Target, a TonB C-terminal domain-containing protein from Alphaproteobacteria: MKHLILASLFVAGAAAAAPTLETGSGDWSNVPQMHPRGSATIDTDVVTAMIGLVDSGECNIPGQRPGRISMSVPFLTKFDAQGLAERVVIRPVGCTRADGLLAQEVRRMVETRIFRPEGGEQEGWFRGEIAFSYFRE

Starting 70-residue minibinder: DEEEEFERTAKQVVKFLKENPNKKVIVKVKNKERYERLVEIIEEAGIKDVLIVRIQSEGDDEVVIEIIQR

Predicted starting complex, target first:
């Protein structure tokens, strides 16, 4: 009876030791993917703010220009044992204010369950991607 | 075949957007590569003031696209 404690400690220790993720490397291919659910739409206020940053010249984002934005932004989210978002990391797009807007929007989408882990496992690191394009007249 | 079906769908989407300003379109395509190609087709067609959002990420699942004319 009391010797079962050793087996429990091994399982608990292994389960609690989620893999350390090197978020700075940008190689996220081994992170389990999550997908948006339902008819998800990025907040148009965020897209409008992104357009403004590019149009004004405050942000010089590679591949983007005034009047034309087409982005695919990979991100990571760490979920705690209760399935709540603990940390959000985006791949930087080349402008600090744009990174902040995008990270805030990803956090909103995760916290509102637009993005969530699939299957039964809810704890740990998961990756996702938001993509949007805007062409102004 | 599948490529022909995609091209037909893309032409229908472009036609709808040009004829129906201020209307939203929801389109399903096979994968992320078809999504990217559809975005290129819409841009090449000269359709402006449009927001295109990919609702599903990469995989072998269908990609659902919401196209919002502003």
């Amino acid at each position: 009876m009391k010797h079962l404690i050793l087996a429990s400690l091994f399982v608990a220790g292994a389960a609690a030791a989620a893999p350390t993720l090197e978020t700075g490397s940008g190689d996220w291919s081994n992170v389990p993917q999550m997908h948006p659910r339902g008819s998800a739409t990025i907040d148009t206020d965020v897209v409008t703010a992104m357009i403004g940053l590019v149009d004004s010249g405050e942000c010089n984002i590679p591949g983007q220009r005034p009047g034309r934005i087409s982005m695919s932004v990979p991100f990571l989210t760490k979920f705690d044992a209760q399935g709540l978002a603990e940390r959000v990391v985006i791949r930087p797009v080349g402008c600090t204010r744009a990174d902040g807007l995008l990270a805030q929007e990803v956090r909103r989408m995760v916290e509102t369950r637009i993005f969530r882990p699939e299957g039964g496992e809810q704890e740990g690191w998961f990756r996702g991607e938001i993509a949007f394009s805007y062409f102004r007249e | 075949d599948e490529e022909e079906e995609f091209e037909r769908t893309a032409k229908q989407v472009v036609k709808f957007l040009k004829e129906n300003p201020n209307k939203k379109v929801i389109v399903k395509v096979k994968n992320k590569e078809r999504y990217e190609r559809l975005v290129e087709i819409i841009e090449e067609a000269g359709i402006k003031d449009v927001l295109i959002v990919r609702i599903q990420s990469e995989g072998d699942d269908e990609v659902v696209i919401e196209i919002i004319q502003r």

The site centers on the target strand from Glu129 to Phe135. The binder's second strand pairs with it through backbone hydrogen bonds, while its second helix covers target Ala131 and Phe135 and forms salt bridges with target Arg65, Arg68 and Glu129. All structures and binding effects here, however plausible, are computed rather than measured. Each trial edits the incumbent, the best binder so far.

## Trial 1: Positions 35, 49, 50

Tyr35 to Arg, Asp49 to Ser and Val50 to Leu are together disfavored by the calculation. In the incumbent, helical Tyr35 rests on target Ala131, while Asp49 and Val50 pair with the backbone of target Phe135. The variant has no reliable pose, so its contacts are unknown.

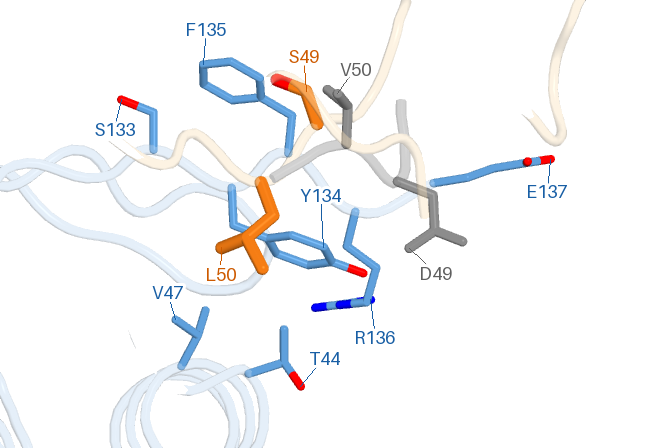
Asp49 to Ser and Val50 to Leu, overlaid on the incumbent's pose near target Tyr134 and Phe135, with old side chains gray, new ones orange and target residues blue. Each close-up shows one of several predicted models, with close polar atoms joined by dashes; some don't hold up in repeat predictions, and the text doesn't count them.

## Trial 2: Positions 32, 52, 58

Lys32 to Val, Ile52 to Arg and Glu58 to Lys are predicted to weaken binding, leaving placement uncertain. Valine cannot keep Lys32's salt bridge to target Glu129, and arginine brings charge where Ile52 meets target Phe135. Either could matter, as could reversing the loop charge beside target Gln33.

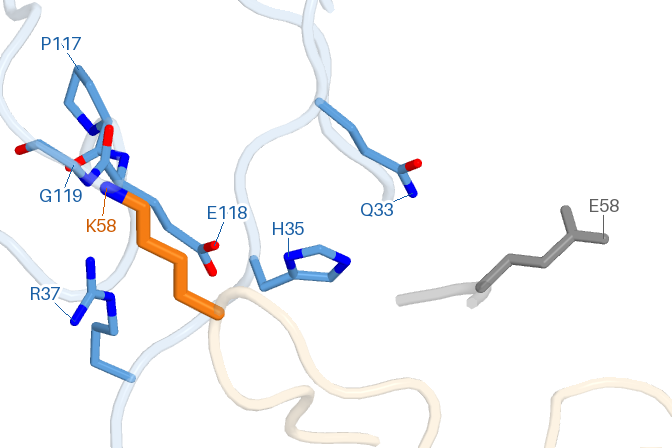
Glu58 to Lys, overlaid on the incumbent's pose near target Gln33, His35 and Glu118.

## Trial 3: Positions 39, 47, 50

Val39 to Glu, Ile47 to Arg and Val50 to Asn give a design that is inferior by the score and has no dependable pose. Both valines lie against target Phe135, which Ile47 grazes. Polar replacements probably suit that ring poorly.

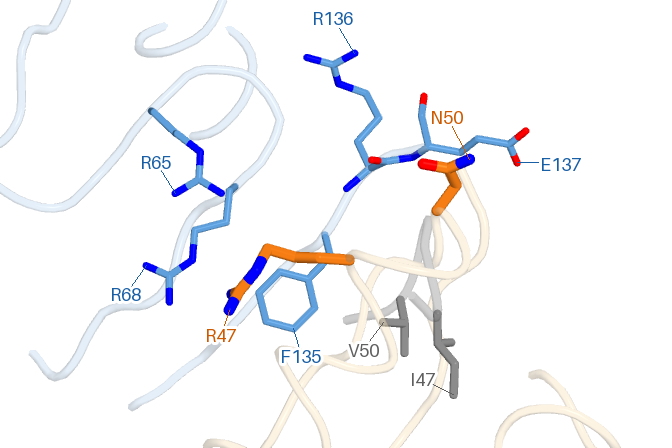
Val50 to Asn and Ile47 to Arg, overlaid on the incumbent's pose near target Arg68 and Phe135.

## Trial 4: Positions 43, 51, 54

With Glu43 to Arg, Leu51 to Gln and Arg54 to Lys, the design is predicted to bind worse, with no clear placement. Glu43 pairs with target Arg65 and Arg68, which would likely repel arginine. Glutamine makes Leu51's contact with target Val47 polar, while lysine shortens the reach toward target Glu129.

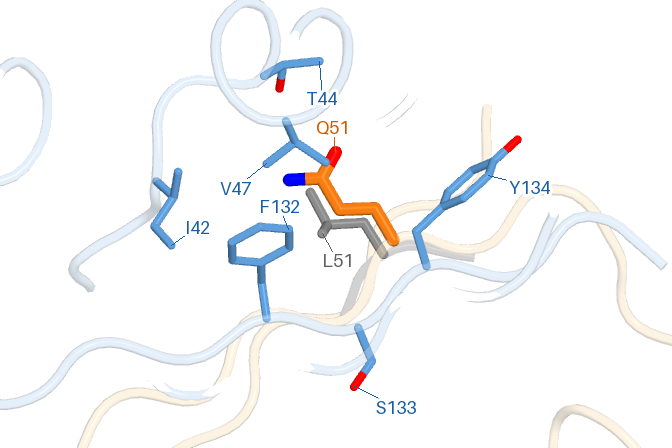
Leu51 to Gln near target Val47 and Tyr134.

## Trial 5: Positions 35, 55, 58

The calculation disfavors Tyr35 to Met, Ile55 to Val and Glu58 to Val, and settles on no pose. The edits remove the ring over target Ala131 and trim the side chain against target Ser39 and Ala40. Lost packing is plausible, but no edit is isolated.

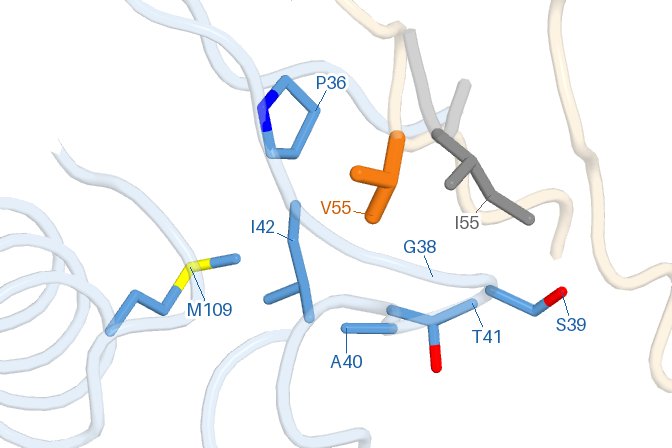
Ile55 to Val near target Ser39 and Ala40.

## Trial 6: Position 54

Arg54 to Glu alone is predicted to weaken binding, and no credible pose remains. This strand arginine lies on target Ala131 and forms a salt bridge with target Glu129. Glutamate presumably turns that attraction into repulsion.

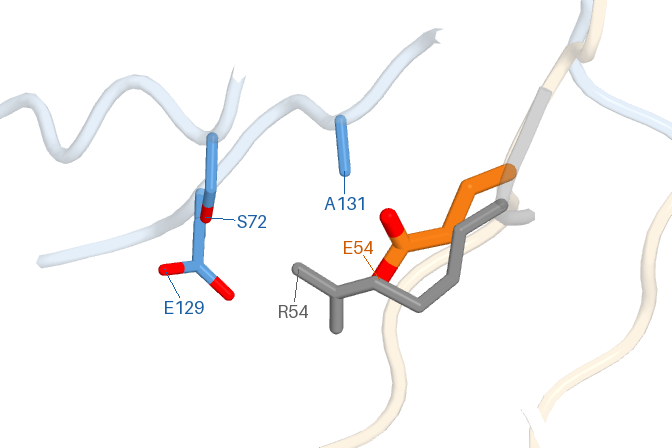
Arg54 to Glu, overlaid on the incumbent's pose near target Glu129 and Ala131.

## Trial 7: Positions 52, 58, 70

Ile52 to Thr, Glu58 to Met and Arg70 to Glu are jointly inferior by the score. Threonine offers target Phe135 less nonpolar surface, and the terminal Arg70 that touches target Tyr134 reverses charge. Without a trustworthy pose, the cause stays open.

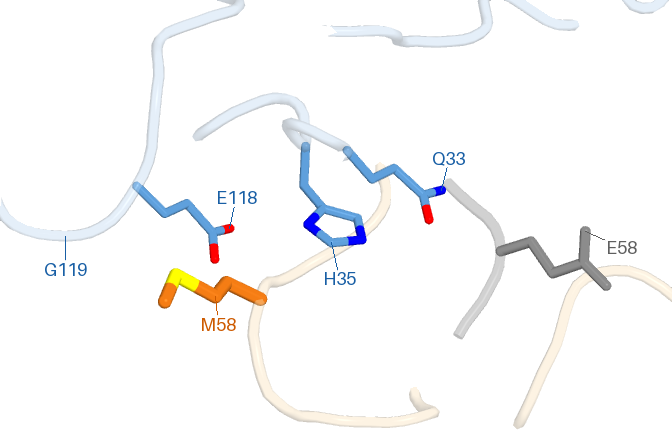
Glu58 to Met, overlaid on the incumbent's pose near target Gln33 and His35.

## Trial 8: Position 49

Asp49 to Asn is predicted to bind far better and becomes the incumbent. The neutral amide keeps the hydrogen bond to target Tyr134 and the backbone pairing with target Phe135. Elsewhere, binder Lys28 and Tyr35 gain hydrogen bonds to the target backbone, while Lys32 loses its salt bridge. Shedding charge near target Glu137 may help, but the unchanged local contacts do not explain so large a gain.

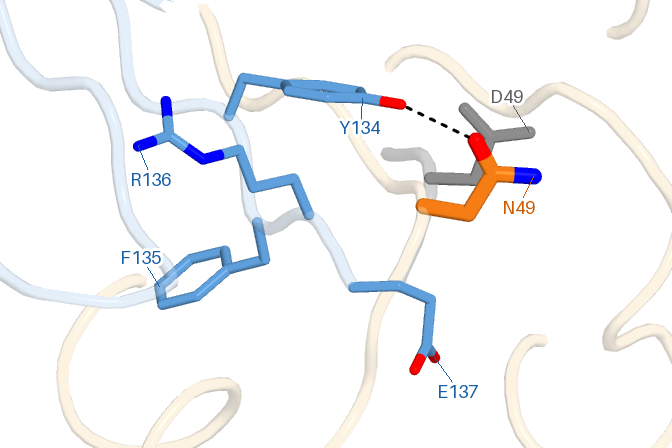
Asp49 to Asn near target Tyr134, Phe135 and Glu137.

## Trial 9: Positions 43, 51, 58

Glu43 to Asp, Leu51 to Met and Glu58 to Pro are disfavored by the calculation. Aspartate retains the salt bridges, methionine additionally reaches target Ile42, and proline meets target His35. However, binder Lys28 and Tyr35 lose their new hydrogen bonds, which may outweigh the added packing.

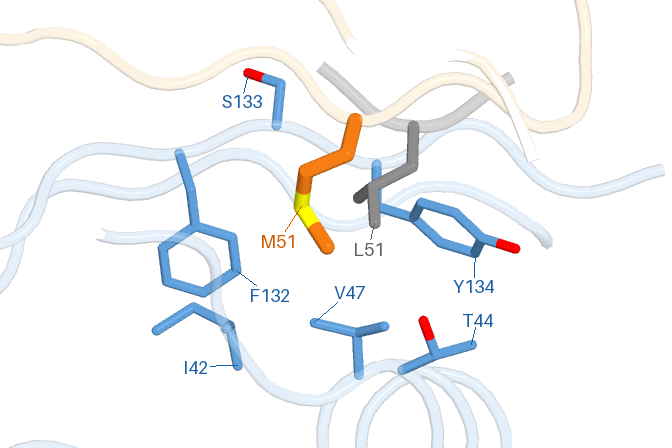
Leu51 to Met near target Ile42, Val47, Phe132 and Tyr134.

## Trial 10: Positions 42, 50, 70

Ile42 to His, Val50 to Gly and Arg70 to Gln are predicted to weaken binding greatly, and the pose becomes uncertain. Arg70 only brushes the target, but Ile42 and Val50 both cover target Phe135. Glycine removes some of that cover and may also loosen the strand.

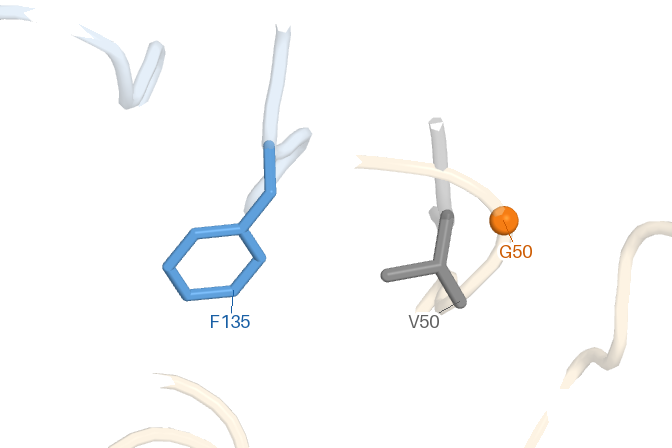
Val50 to Gly, overlaid on the incumbent's pose beside target Phe135.

## Trial 11: Positions 56, 57, 68

Gln56 to Lys, Ser57 to Gly and Ile68 to Leu, all in loops, are superior by the score and carried forward. Lys56 trades glutamine's hydrogen bonds for packing on target Gln33, and Gly57 grazes target His35. Leu68 reaches target Thr44 and Tyr134, where isoleucine had no lasting contact, and binder Lys32 regains its salt bridge. The credit cannot be divided.

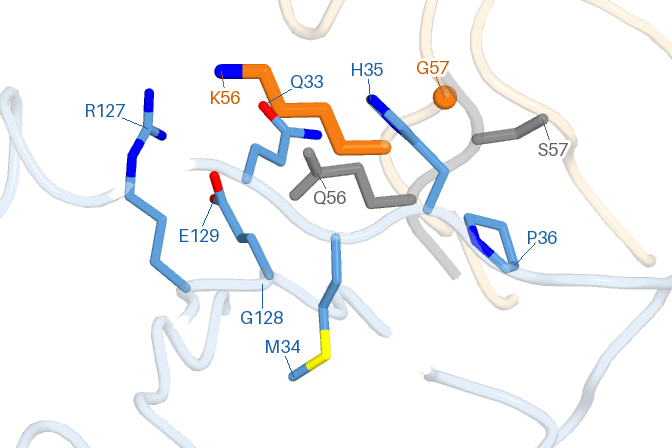
Gln56 to Lys and Ser57 to Gly near target Gln33, His35 and Glu129.

## Trial 12: Position 50

Val50 to Asp is predicted to bind far worse, with no convincing pose. It puts a charged, poor strand former against target Phe135. Since the leucine, asparagine and glycine variants also lost, albeit alongside other edits, valine's compact, branched, nonpolar shape seems to matter.

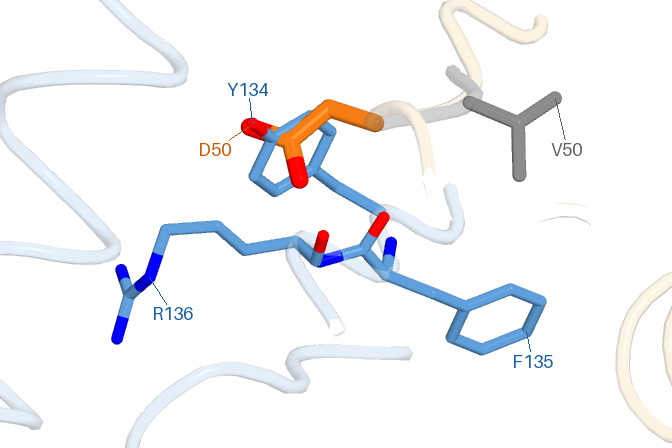
Val50 to Asp, overlaid on the incumbent's pose near target Phe135.

## Trial 13: Positions 54, 57, 68

Arg54 to Gln, Gly57 to Met and Leu68 to Phe are strongly disfavored by the calculation. Glutamine keeps the backbone pairing but loses the salt bridge to target Glu129. Met57 leans on target His35, while Phe68 gives up target Tyr134. The binder shifts and Val50 leaves target Phe135, suggesting a wider misfit.

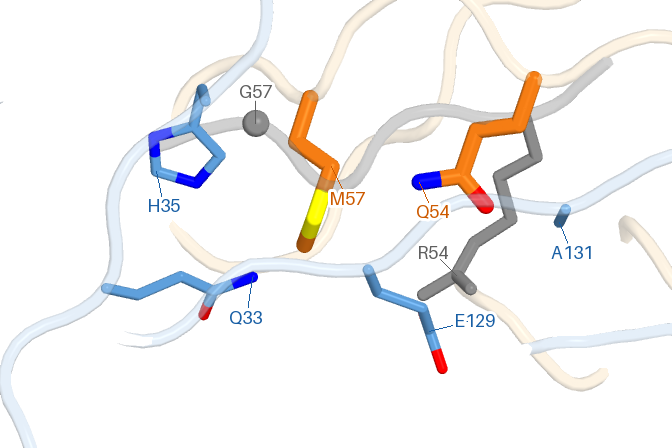
Arg54 to Gln and Gly57 to Met near target His35, Glu129 and Ala131.

## Trial 14: Positions 43, 53, 62

Glu43 to Asp, Val53 to Lys and Glu62 to Met leave predicted binding essentially unchanged, so the incumbent stays. Asp43 still pairs with target Arg68. Lys53 adds hydrogen bonds to target Thr41, Ile42 and Thr44, while Met62 loses glutamate's bond to target Ser39. Gains and losses may cancel.

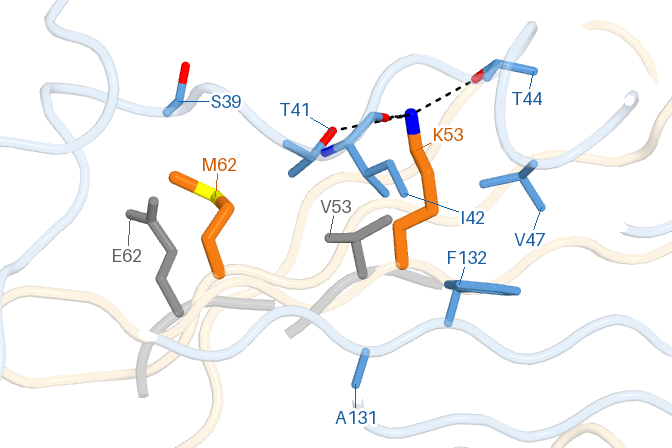
Val53 to Lys and Glu62 to Met near target Ser39, Thr41, Ile42 and Thr44.

## Trial 15: Positions 52, 58, 62

Ile52 to Leu, Glu58 to Lys and Glu62 to Asp prove far inferior by the score. Leu52 gains contact with target Phe135 and Lys58 stays on target His35, but the shorter Asp62 lets go of target Ser39. Binder Lys32 also loses its salt bridge, and Tyr35 and Arg54 lift off target Ala131, losses that may together account for the drop.

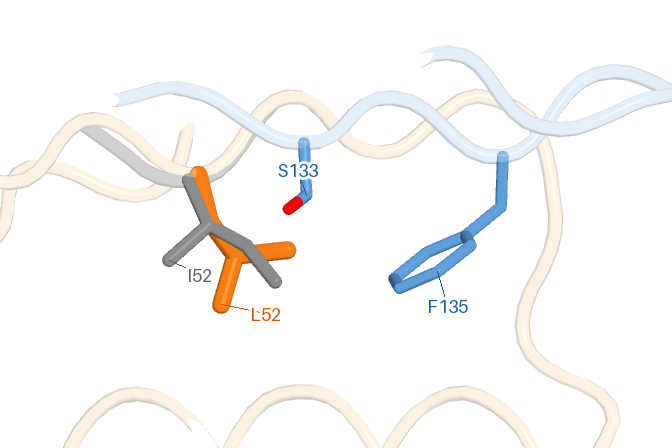
Ile52 to Leu near target Ser133 and Phe135.

## Trial 16: Position 51

Leu51 to Trp is predicted to weaken binding sharply. Tryptophan keeps target Val47 but exchanges target Phe132 for Tyr134, and binder Asn49 loses its hydrogen bond to that tyrosine. The ring may be too bulky; with the glutamine and methionine variants also losing, leucine appears the best fit tried.

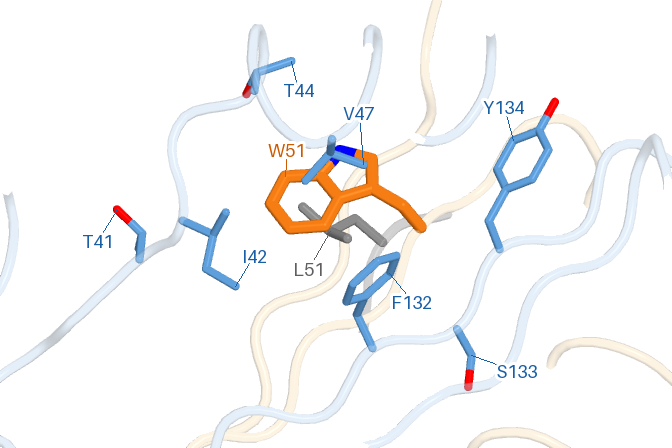
Leu51 to Trp near target Val47, Phe132 and Tyr134.

## Trial 17: Positions 40, 58, 62

Glu40 to Asp, Glu58 to Asp and Glu62 to Ile are favored by the calculation and kept. Helical Asp40 forms a salt bridge with target Arg68, where glutamate had no steady partner. Asp58 adds a hydrogen bond to target His35 and no longer sits close to the like charge of target Glu118. Ile62, on the third strand, gives up a hydrogen bond but packs against target Pro36 as well as Ser39. Each could contribute.

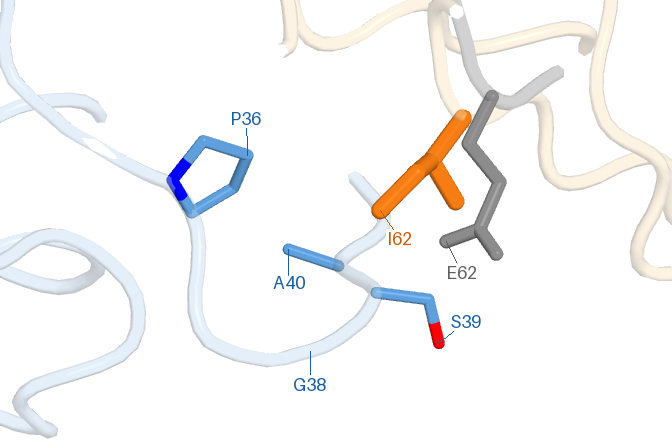
Glu62 to Ile near target Pro36 and Ser39.

## What the target wants

The best design carries the edits of trials 8, 11 and 17 and is predicted to bind far better than the start: DEEEEFERTAKQVVKFLKENPNKKVIVKVKNKERYERLVDIIEEAGIKNVLIVRIKGDGDDIVVIEILQR

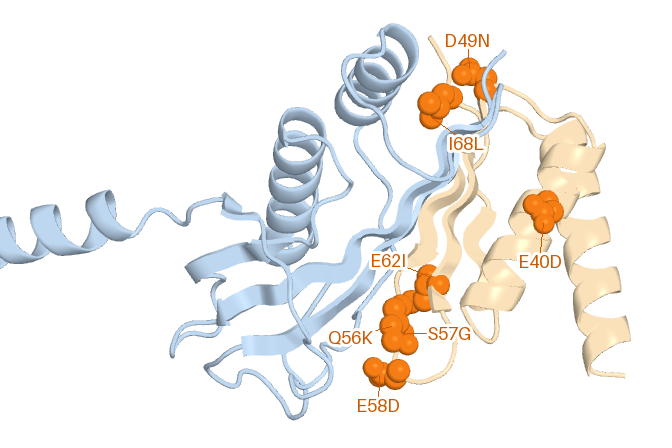
The final complex, with the target pale blue, the binder pale orange and the changed side chains as orange spheres.

The predictions favor a binder strand paired along target Glu129 to Phe135. Single edits give the firmest evidence, supporting neutral Asn49 by target Tyr134, compact nonpolar Val50 on target Phe135, medium-sized Leu51 against target Val47 and Phe132, and positive Arg54 facing target Glu129.

Grouped edits suggest, less firmly, nonpolar residues at binder positions 39, 42 and 52 around target Phe135, tyrosine at 35 over target Ala131, and acids at 40 and 43 facing the target's arginines. At the edges, the favored combinations include Lys56, Gly57, Asp58, Ile62 and Leu68.

The calculations argue against acids at binder positions 49, 50 and 54, a bulky ring at 51 and, tentatively, polar side chains crowding target Phe135.